# Nanobody variants against the molybdopterin synthase sulfur carrier subunit

The target is the molybdopterin synthase sulfur carrier subunit from Caulobacteraceae.

Target sequence: MVTQALVSTVAAMGTVQVRFFGKIADRFGRMATLEIPAAGCALSWLRMQLANQVEGGHEALSERGLRAAVDHTIVGDQAWVSPGQEVAFLSMFSGG

Starting nanobody, numbered sequentially along the chain, as is the target: EVQLVESGGGLVQAGGSLRLSCVASGITISTNMMAWYRQPPGNERDWVATIFGSTTRYADSVKGRFTVSRDNAKNTLYLQMNSLEPEDTATYYCWDYNTNIWGQGTLVTVSS

The predicted pose of the binder on its target:
Amino acid sequence: MVTQALVSTVAAMGTVQVRFFGKIADRFGRMATLEIPAAGCALSWLRMQLANQVEGGHEALSERGLRAAVDHTIVGDQAWVSPGQEVAFLSMFSGG
Amino acid sequence: EVQLVESGGGLVQAGGSLRLSCVASGITISTNMMAWYRQPPGNERDWVATIFGSTTRYADSVKGRFTVSRDNAKNTLYLQMNSLEPEDTATYYCWDYNTNIWGQGTLVTVSS
């Protein structure tokens, strides 16, 4: 974005720390910090933002067996994420 | 160019209803996280509601009274406001998180 709205209209923002475990970390590293609205965001939106930031990110974050957690609880894509929470993406290779 | 244009504001009595619209051009709202914010006179811009896909979320102060929705064919975001209170008086803005673009706002005045 070259220009934001010039009349001092910046939504309140916070940050979320995202951690990556397993194969997904090869693409994203072990940790990322992302700006999100202070009001929070959908986990599915956060996933899309991360995918857009990295070459091959969409493929990596779409792999079967990838799981997500918010504050250590496994969640689905409809989960809501607030600033200060910890998000994790976990690559699962085989059942166990 | 991305543009968001809000409309539907006006003067309404407490207890009344009003529907705001935000028409988007230059983006496709069905794929974006969109939000409504409001700025009461002399105050900061406060979050009201967010929609992304099928997920919606509301500020506690409006939950149960306001509904955010969209019409993808018209590329338009809506805010249905019911049971309006004087404290809902504000300029209402729509915001596209993906482009960080705001509309110009539409004024809602709720009289007692």
């Amino acid at each position: 974005m070259v220009t934001q709205a010039l009349v001092s209209t910046v939504a309140a923002m916070g940050t979320v720390q995202v951690r990556f475990f397993g194969k997904i970390a090869d693409r994203f590293g072990r940790m990322a910090t992302l700006e999100i609205p202070a009001a929070g965001c959908a986990l599915s939106w956060l996933r899309m933002q991360l995918a857009n930031q990295v070459e091959g990110g969409h493929e990596a974050l779409s792999e079967r067996g990838l799981r997500a957690a918010v504050d250590h609880t496994i969640v689905g894509d409809q989960a809501w994420v607030s600033p200060g929470q910890e998000v994790a993406f976990l690559s699962m290779f085989s059942g166990g | 160019e991305v543009q968001l244009v809000e409309s539907g504001g006006g003067l309404v009595q407490a207890g009344g209803s009003l529907r705001l619209s935000c028409v988007a051009s230059g983006i496709t709202i069905s794929t974006n996280m969109m939000a409504w914010y409001r700025q009461p006179p002399g105050n900061e811009r406060d979050w009201v509601a967010t929609i992304f896909g099928s997920t919606t979320r509301y500020a506690d102060s409006v939950k149960g009274r306001f509904t955010v929705s969209r019409d993808n064919a018209k590329n338009t975001l809506y805010l249905q406001m019911n049971s309006l209170e004087p404290e809902d008086t504000a300029t209402y803005y729509c915001w596209d998180y993906n482009t960080n673009i705001w509309g110009q706002g539409t004024l809602v005045t709720v009289s007692s």

Every structure here, and every gain, loss or tie in binding, is a computed estimate rather than a measurement.

## T31Y, T50F and S54R

Should a variant with T31Y, T50F and S54R be a priority to make? No, predicted binding falls far below that of its parent, the starting design.

In the parent, T31 in CDR1 grazes the target's M48. In CDR2, T50 rests against the target's W80 and S54 hydrogen-bonds to its Q78. Each replacement is much bulkier, so crowding is plausible, but the variant cannot be placed reliably on the target and no single cause stands out.

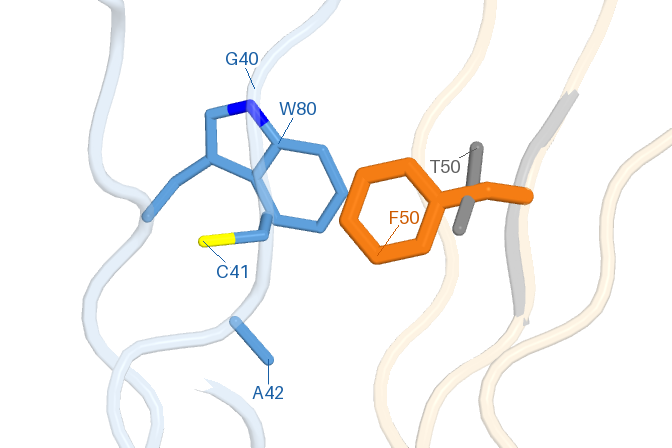
T50F near target G40, C41, A42 and W80, overlaid on the parent's pose, with the old side chain gray, the new one orange and target residues blue. The close-ups each come from a single predicted structure, whose polar contacts are dashed; a bond that most other predictions lack is treated as absent in the text.

## M33I and R57Y

What is the binding verdict on M33I with R57Y? Strongly unfavorable: predicted binding is much weaker.

The parent's M33, in CDR1, lies against the target's P37, C41 and W45, while R57 in CDR2 leans on the target's W80. Branched isoleucine may not follow that surface as flexible methionine does, and tyrosine removes a positive charge. With no dependable pose, either could be responsible.

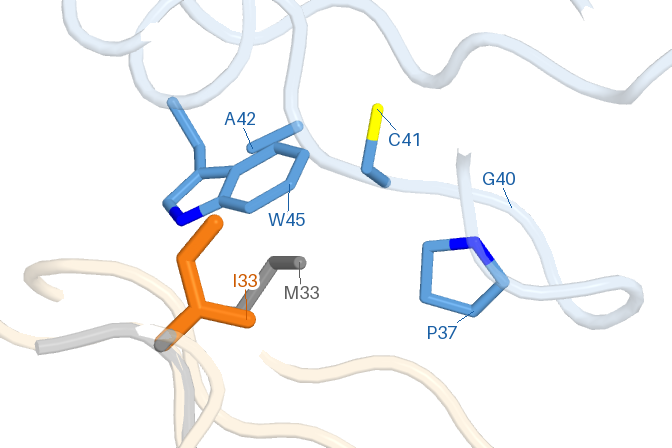
M33I overlaid on the parent's pose, with target P37, G40, C41, A42 and W45.

## T31N, M33P and T56E

What do T31N, M33P and T56E do to affinity? They lower it sharply in the prediction.

The binder's T31 is peripheral, and T56 in CDR2 has no lasting contact with the target. Suspicion therefore falls on proline at 33, which shortens a well-engaged side chain and constrains the backbone. The variant's placement is too uncertain to confirm this.

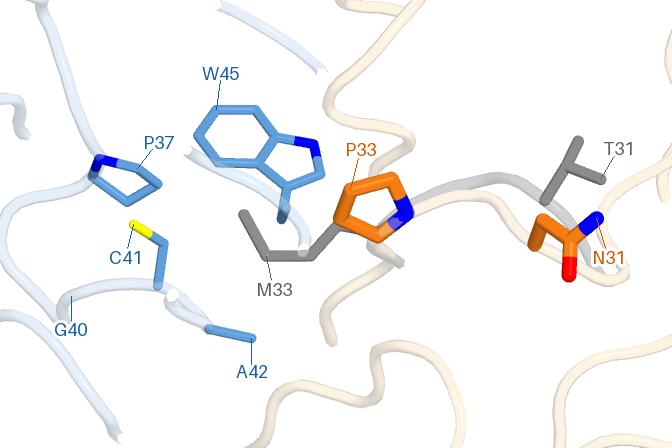
M33P and T31N overlaid on the parent's pose, with target P37, G40, C41, A42 and W45.

## F52M, Y97M and N98L

Is binding preserved, improved or reduced after F52M, Y97M and N98L? The model has it greatly reduced.

The parent's F52, in CDR2, covers the target's A42, S44, W45 and M48. In CDR3, Y97 meets the target's P37 and W45, and N98 brushes that same tryptophan. The variant gives up both rings and a polar amide and finds no convincing pose, so the effects cannot be separated.

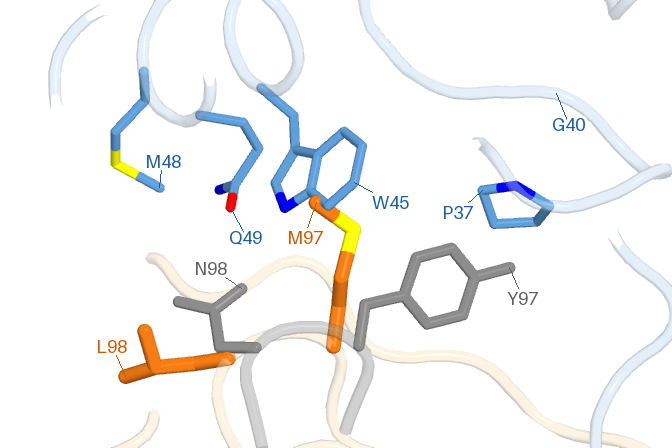
Y97M and N98L overlaid on the parent's pose, with target P37, G40, W45, M48 and Q49.

## T55V, R57Y and T99S

Is the combination of T55V, R57Y and T99S beneficial, detrimental or neutral? It is predicted to be highly detrimental.

The parent's T55, in CDR2, touches the target's A42 and W80 and hydrogen-bonds to its Q78. Valine cannot make that side-chain bond, and tyrosine again takes the place of the arginine beside the target's W80. The binder's T99, in CDR3, makes no regular contact. No trustworthy complex emerges to show which change matters.

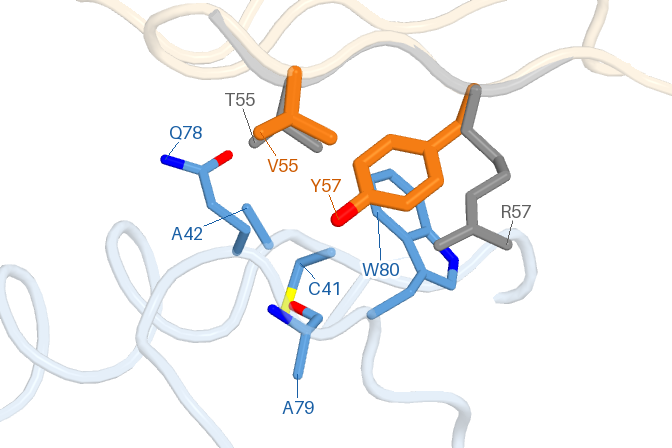
R57Y and T55V overlaid on the parent's pose, with target C41, A42, Q78, A79 and W80.

## F52Y, T55V and N100G

Is the variant with F52Y, T55V and N100G worth pursuing? Yes, it is predicted to bind better, and it becomes the new parent.

The binder's Y52 keeps a ring against the target's A42, S44 and W45, though it no longer reaches M48. V55 trades the hydrogen bond to the target's Q78 for nonpolar contact and still touches A42 and W80. Valine has nearly threonine's shape and may suit these largely hydrophobic neighbors. Position 100 in CDR3 stays clear of the target. The credit belongs to the set as a whole.

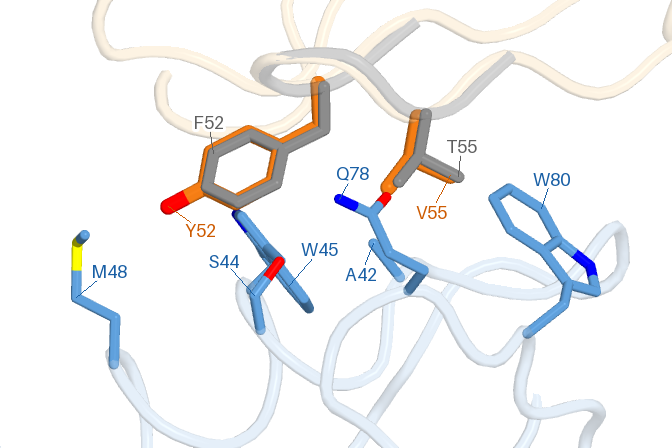
F52Y and T55V with target A42, S44, W45, M48, Q78 and W80.

## S54N, V55H and W95E

Do S54N, V55H and W95E deserve priority? No, computed binding drops steeply.

In the parent, S54 bonds to the target's Q78, V55 sits among its A42, Q78 and W80, and W95 in CDR3 covers its A11. Histidine and glutamate bring polarity or charge to nonpolar contacts, a likely cost, although the modelled complex is too doubtful to show it.

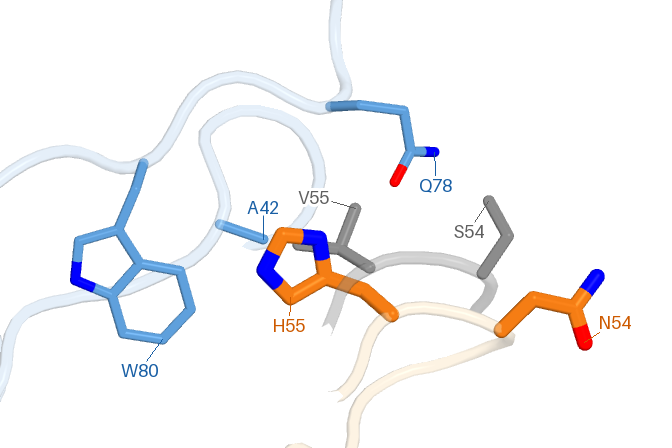
V55H and S54N with target A42, Q78 and W80.

## M33K

What is the verdict on M33K alone? Very unfavorable, with far weaker predicted binding.

Lysine is long and flexible like methionine, but it ends in a positive charge. The target's P37, C41 and W45 form a mostly nonpolar site, where burying that charge would probably be expensive. The variant has no reliable pose, and this time the loss traces to binder position 33 alone.

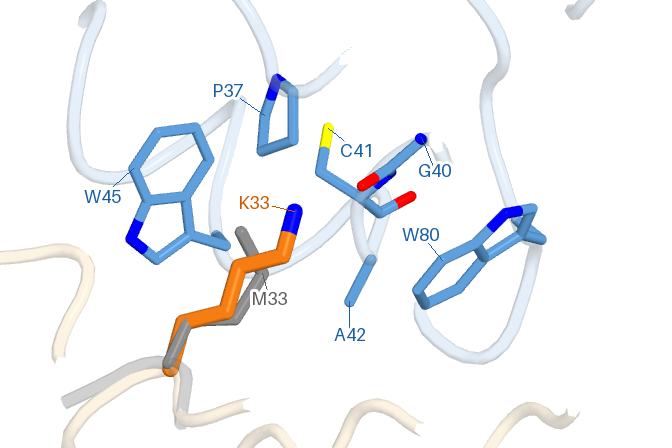
M33K overlaid on the parent's pose, with target P37, G40, C41, A42, W45 and W80.

## R57Y and W95Y

How do R57Y and W95Y affect affinity? They lower the predicted affinity a great deal.

Where the binder's R57 touches only the target's W80, Y57 also reaches A42 and Q78 and hydrogen-bonds to the Q78 backbone. Y95 keeps the contact with the target's A11. However, the nanobody shifts. Its framework W47 gains the target's W80, while its Y37 leaves A11, V55 leaves A42 and S54 loses the bond to Q78. New local contacts can evidently accompany a poorer overall fit.

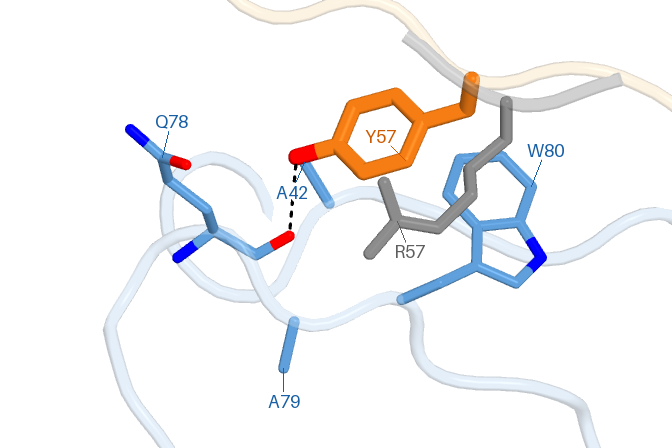
R57Y with target A42, Q78, A79 and W80.

## S54Y and I101V

Does binding hold, rise or fall with S54Y and I101V? It is predicted to hold about level, and the parent is kept.

Tyrosine at binder position 54 gives up serine's hydrogen bond to the target's Q78 and forms no lasting contact in its place. Position 101 in CDR3 is off the interface with either residue. The serine's bond therefore appears dispensable.

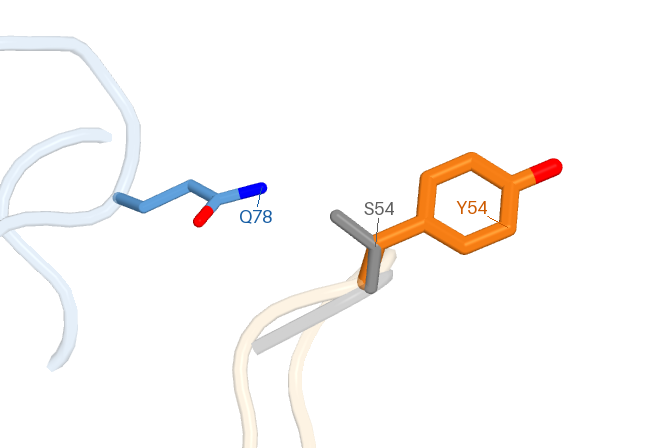
S54Y with target Q78.

## M33W

Does M33W count as beneficial, detrimental or neutral? Severely detrimental, according to the prediction.

Tryptophan is hydrophobic but much wider and stiffer than methionine, and the variant finds no credible position on the target. Taken with M33K, this suggests that the space by the target's P37, C41 and W45 needs a side chain both slender and nonpolar.

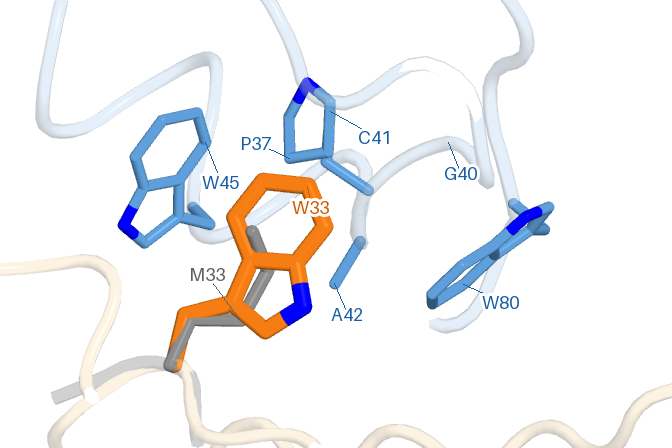
M33W overlaid on the parent's pose, with target P37, G40, C41, A42, W45 and W80.

## V55L, R57Q and I101P

Is there reason to pursue V55L, R57Q and I101P? No, this variant is expected to bind much worse.

The parent's V55 and R57 both touch the target's W80. Leucine adds length at one position, and glutamine removes length and charge at the other. Proline at binder position 101 could distort CDR3 without touching the target. Without a reliable pose, each remains a possibility.

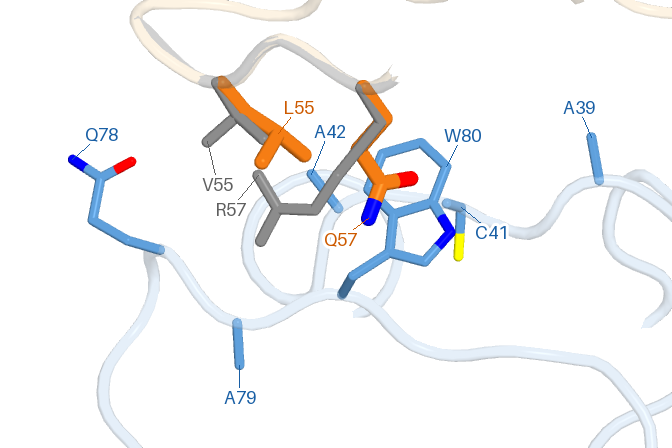
V55L and R57Q overlaid on the parent's pose, with target A39, C41, A42, Q78, A79 and W80.

## T50V

Should T50V go high on the list to make? No, predicted binding falls.

Valine at binder position 50 still touches the target's W80, but nearby contacts rearrange. The binder's M33 leaves the target's P37 and picks up A42 and W80, while its W95 gains P37. The binder's Y37 also loses the target's A11, and Y52 loses A42. Since valine and threonine are similar in shape, the hydroxyl may help keep these neighbors in place.

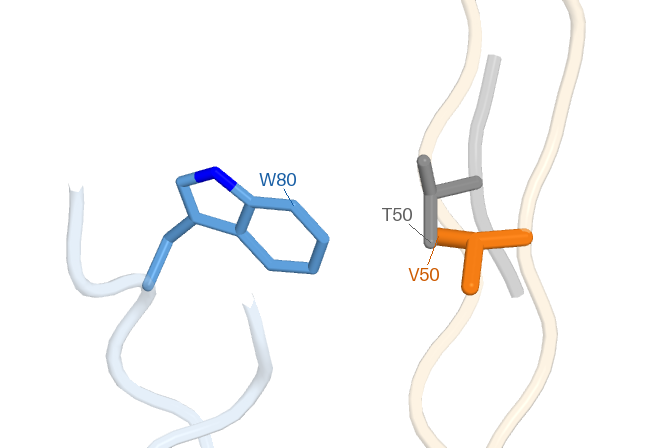
T50V with target W80.

## T56I and G100N

What is the binding verdict on T56I with G100N? Favorable: predicted binding is stronger, and this variant takes over as parent.

G100N restores the starting residue. Neither binder position holds a contact with the target, before or after. Elsewhere, the binder's W95 gains the target's P37, and its N98 loses a hydrogen bond that the previous parent makes to the target's W45. The contacts do not readily explain the gain, which may come indirectly from loop shape.

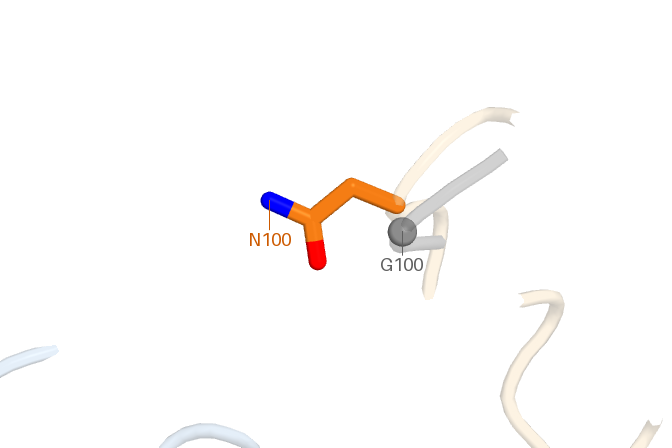
G100N, with no target residue near enough to draw.

## R57G and N98F

What happens to affinity with R57G and N98F? The computed affinity falls a long way.

Glycine removes the binder side chain that leans on the target's W80. Phenylalanine puts a large ring where the binder's N98 only skims the target's W45. Lost contact and crowding are both plausible, but the pose is too uncertain to tell.

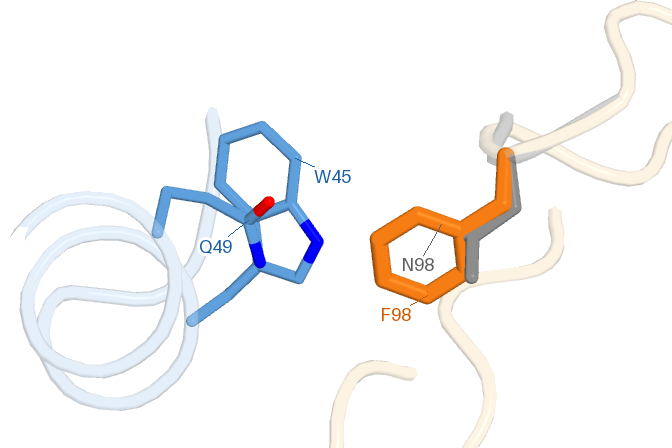
N98F overlaid on the parent's pose, with target W45 and Q49.

## T99S

Is binding preserved, improved or reduced by T99S? It is preserved in the prediction, and the parent stays.

Serine keeps the hydroxyl and drops a methyl group at a CDR3 position where neither residue engages the target. A mild change away from the interface would be expected to matter little.

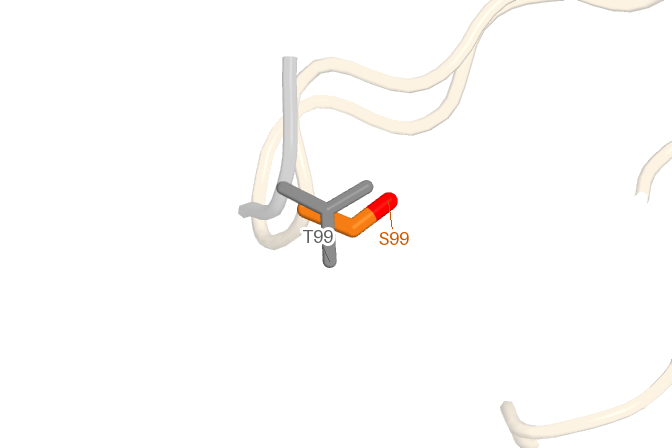
T99S, with no target residue close enough to show.

## Y52L and Y97F

Are Y52L and Y97F together beneficial, detrimental or neutral? The prediction makes them heavily detrimental.

Leucine removes the binder's ring from the target's A42, S44 and W45. Phenylalanine keeps the ring that meets the target's M13, P37 and W45, losing only its hydroxyl. The larger change at 52 is the likelier cause, though it is not isolated and no dependable pose results.

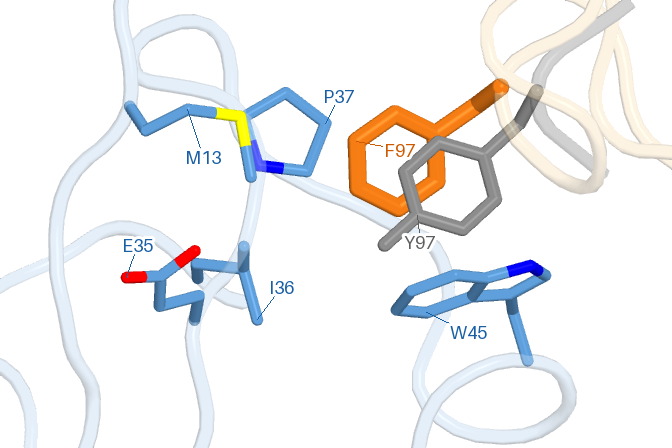
Y97F with target M13, E35, I36, P37 and W45.

## Y52F and R57M

Is a variant with Y52F and R57M worth taking further? No, its modelled binding is far worse.

The binder's F52 keeps the target's S44 and W45, regains M48 and loses A42. M57 still touches the target's W80, yet the nanobody moves. Phenylalanine at 52 is compatible with a pose in the starting design, so arginine's reach or charge may be what is missing, although the effects are entangled.

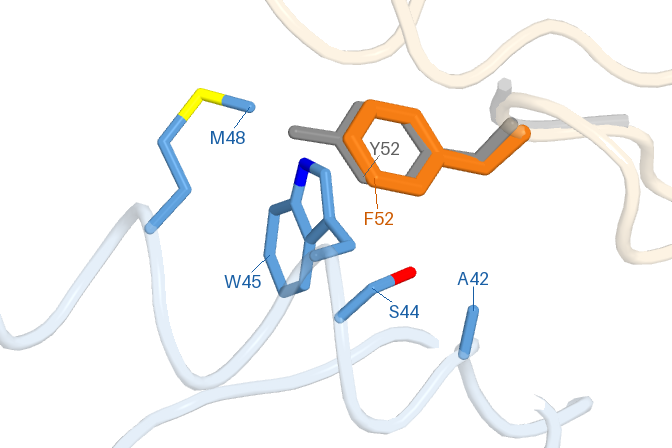
Y52F with target A42, S44, W45 and M48.

## Y97V

Should Y97V be prioritized? Yes, predicted binding rises, and the replacement is carried forward.

Valine at binder position 97 gives up the target's M13 but keeps its P37 and W45. The binder's neighboring N98 regains a hydrogen bond to the target's W45. A compact nonpolar side chain may retain the useful contacts while letting CDR3 settle into a better position.

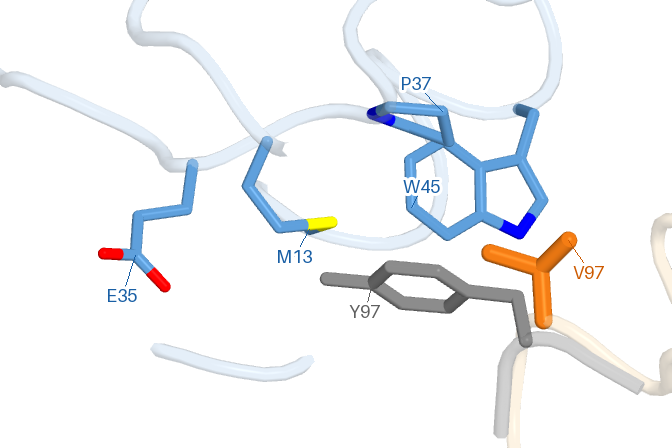
Y97V with target M13, E35, P37 and W45.

## The resulting design

The Y97V variant is the best overall. It carries F52Y, T55V, T56I and Y97V, is predicted to bind far better than the starting nanobody, and has a confidently modelled interface.

Final sequence: EVQLVESGGGLVQAGGSLRLSCVASGITISTNMMAWYRQPPGNERDWVATIYGSVIRYADSVKGRFTVSRDNAKNTLYLQMNSLEPEDTATYYCWDVNTNIWGQGTLVTVSS

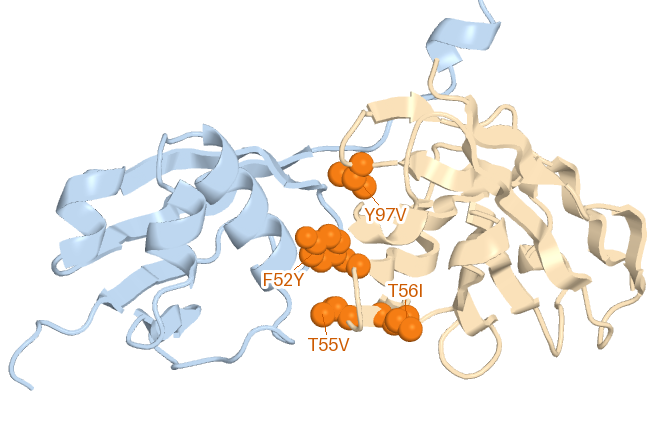
The whole final complex, with the target pale blue, the binder pale orange and side chains that differ from the start as orange spheres.

## What this target wants from a binder

The predictions favor close, mostly nonpolar contact around the target's two tryptophans. Near the target's W45 and P37, they favor slender methionine at binder position 33 and compact valine at 97, with N98 hydrogen-bonding to W45. An aromatic ring at binder position 52 also meets W45 and appears useful, though it is never changed alone.

Around the target's W80, the favored binder residues are threonine at 50, a small branched side chain such as valine at 55, and arginine at 57. Every variant lacking that arginine fares much worse in the predictions, but each carries other replacements too. The binder's W95 and framework Y37 and W102 meet the target's A11, while its R45 and W47 touch the target's T9 and A39, respectively.

Binder positions 54, 99 and 101 appear to tolerate some change. The predictions argue most directly against positive charge or a bulky ring at 33 and against losing the hydroxyl at 50, and more tentatively against enlarging 55 or replacing R57.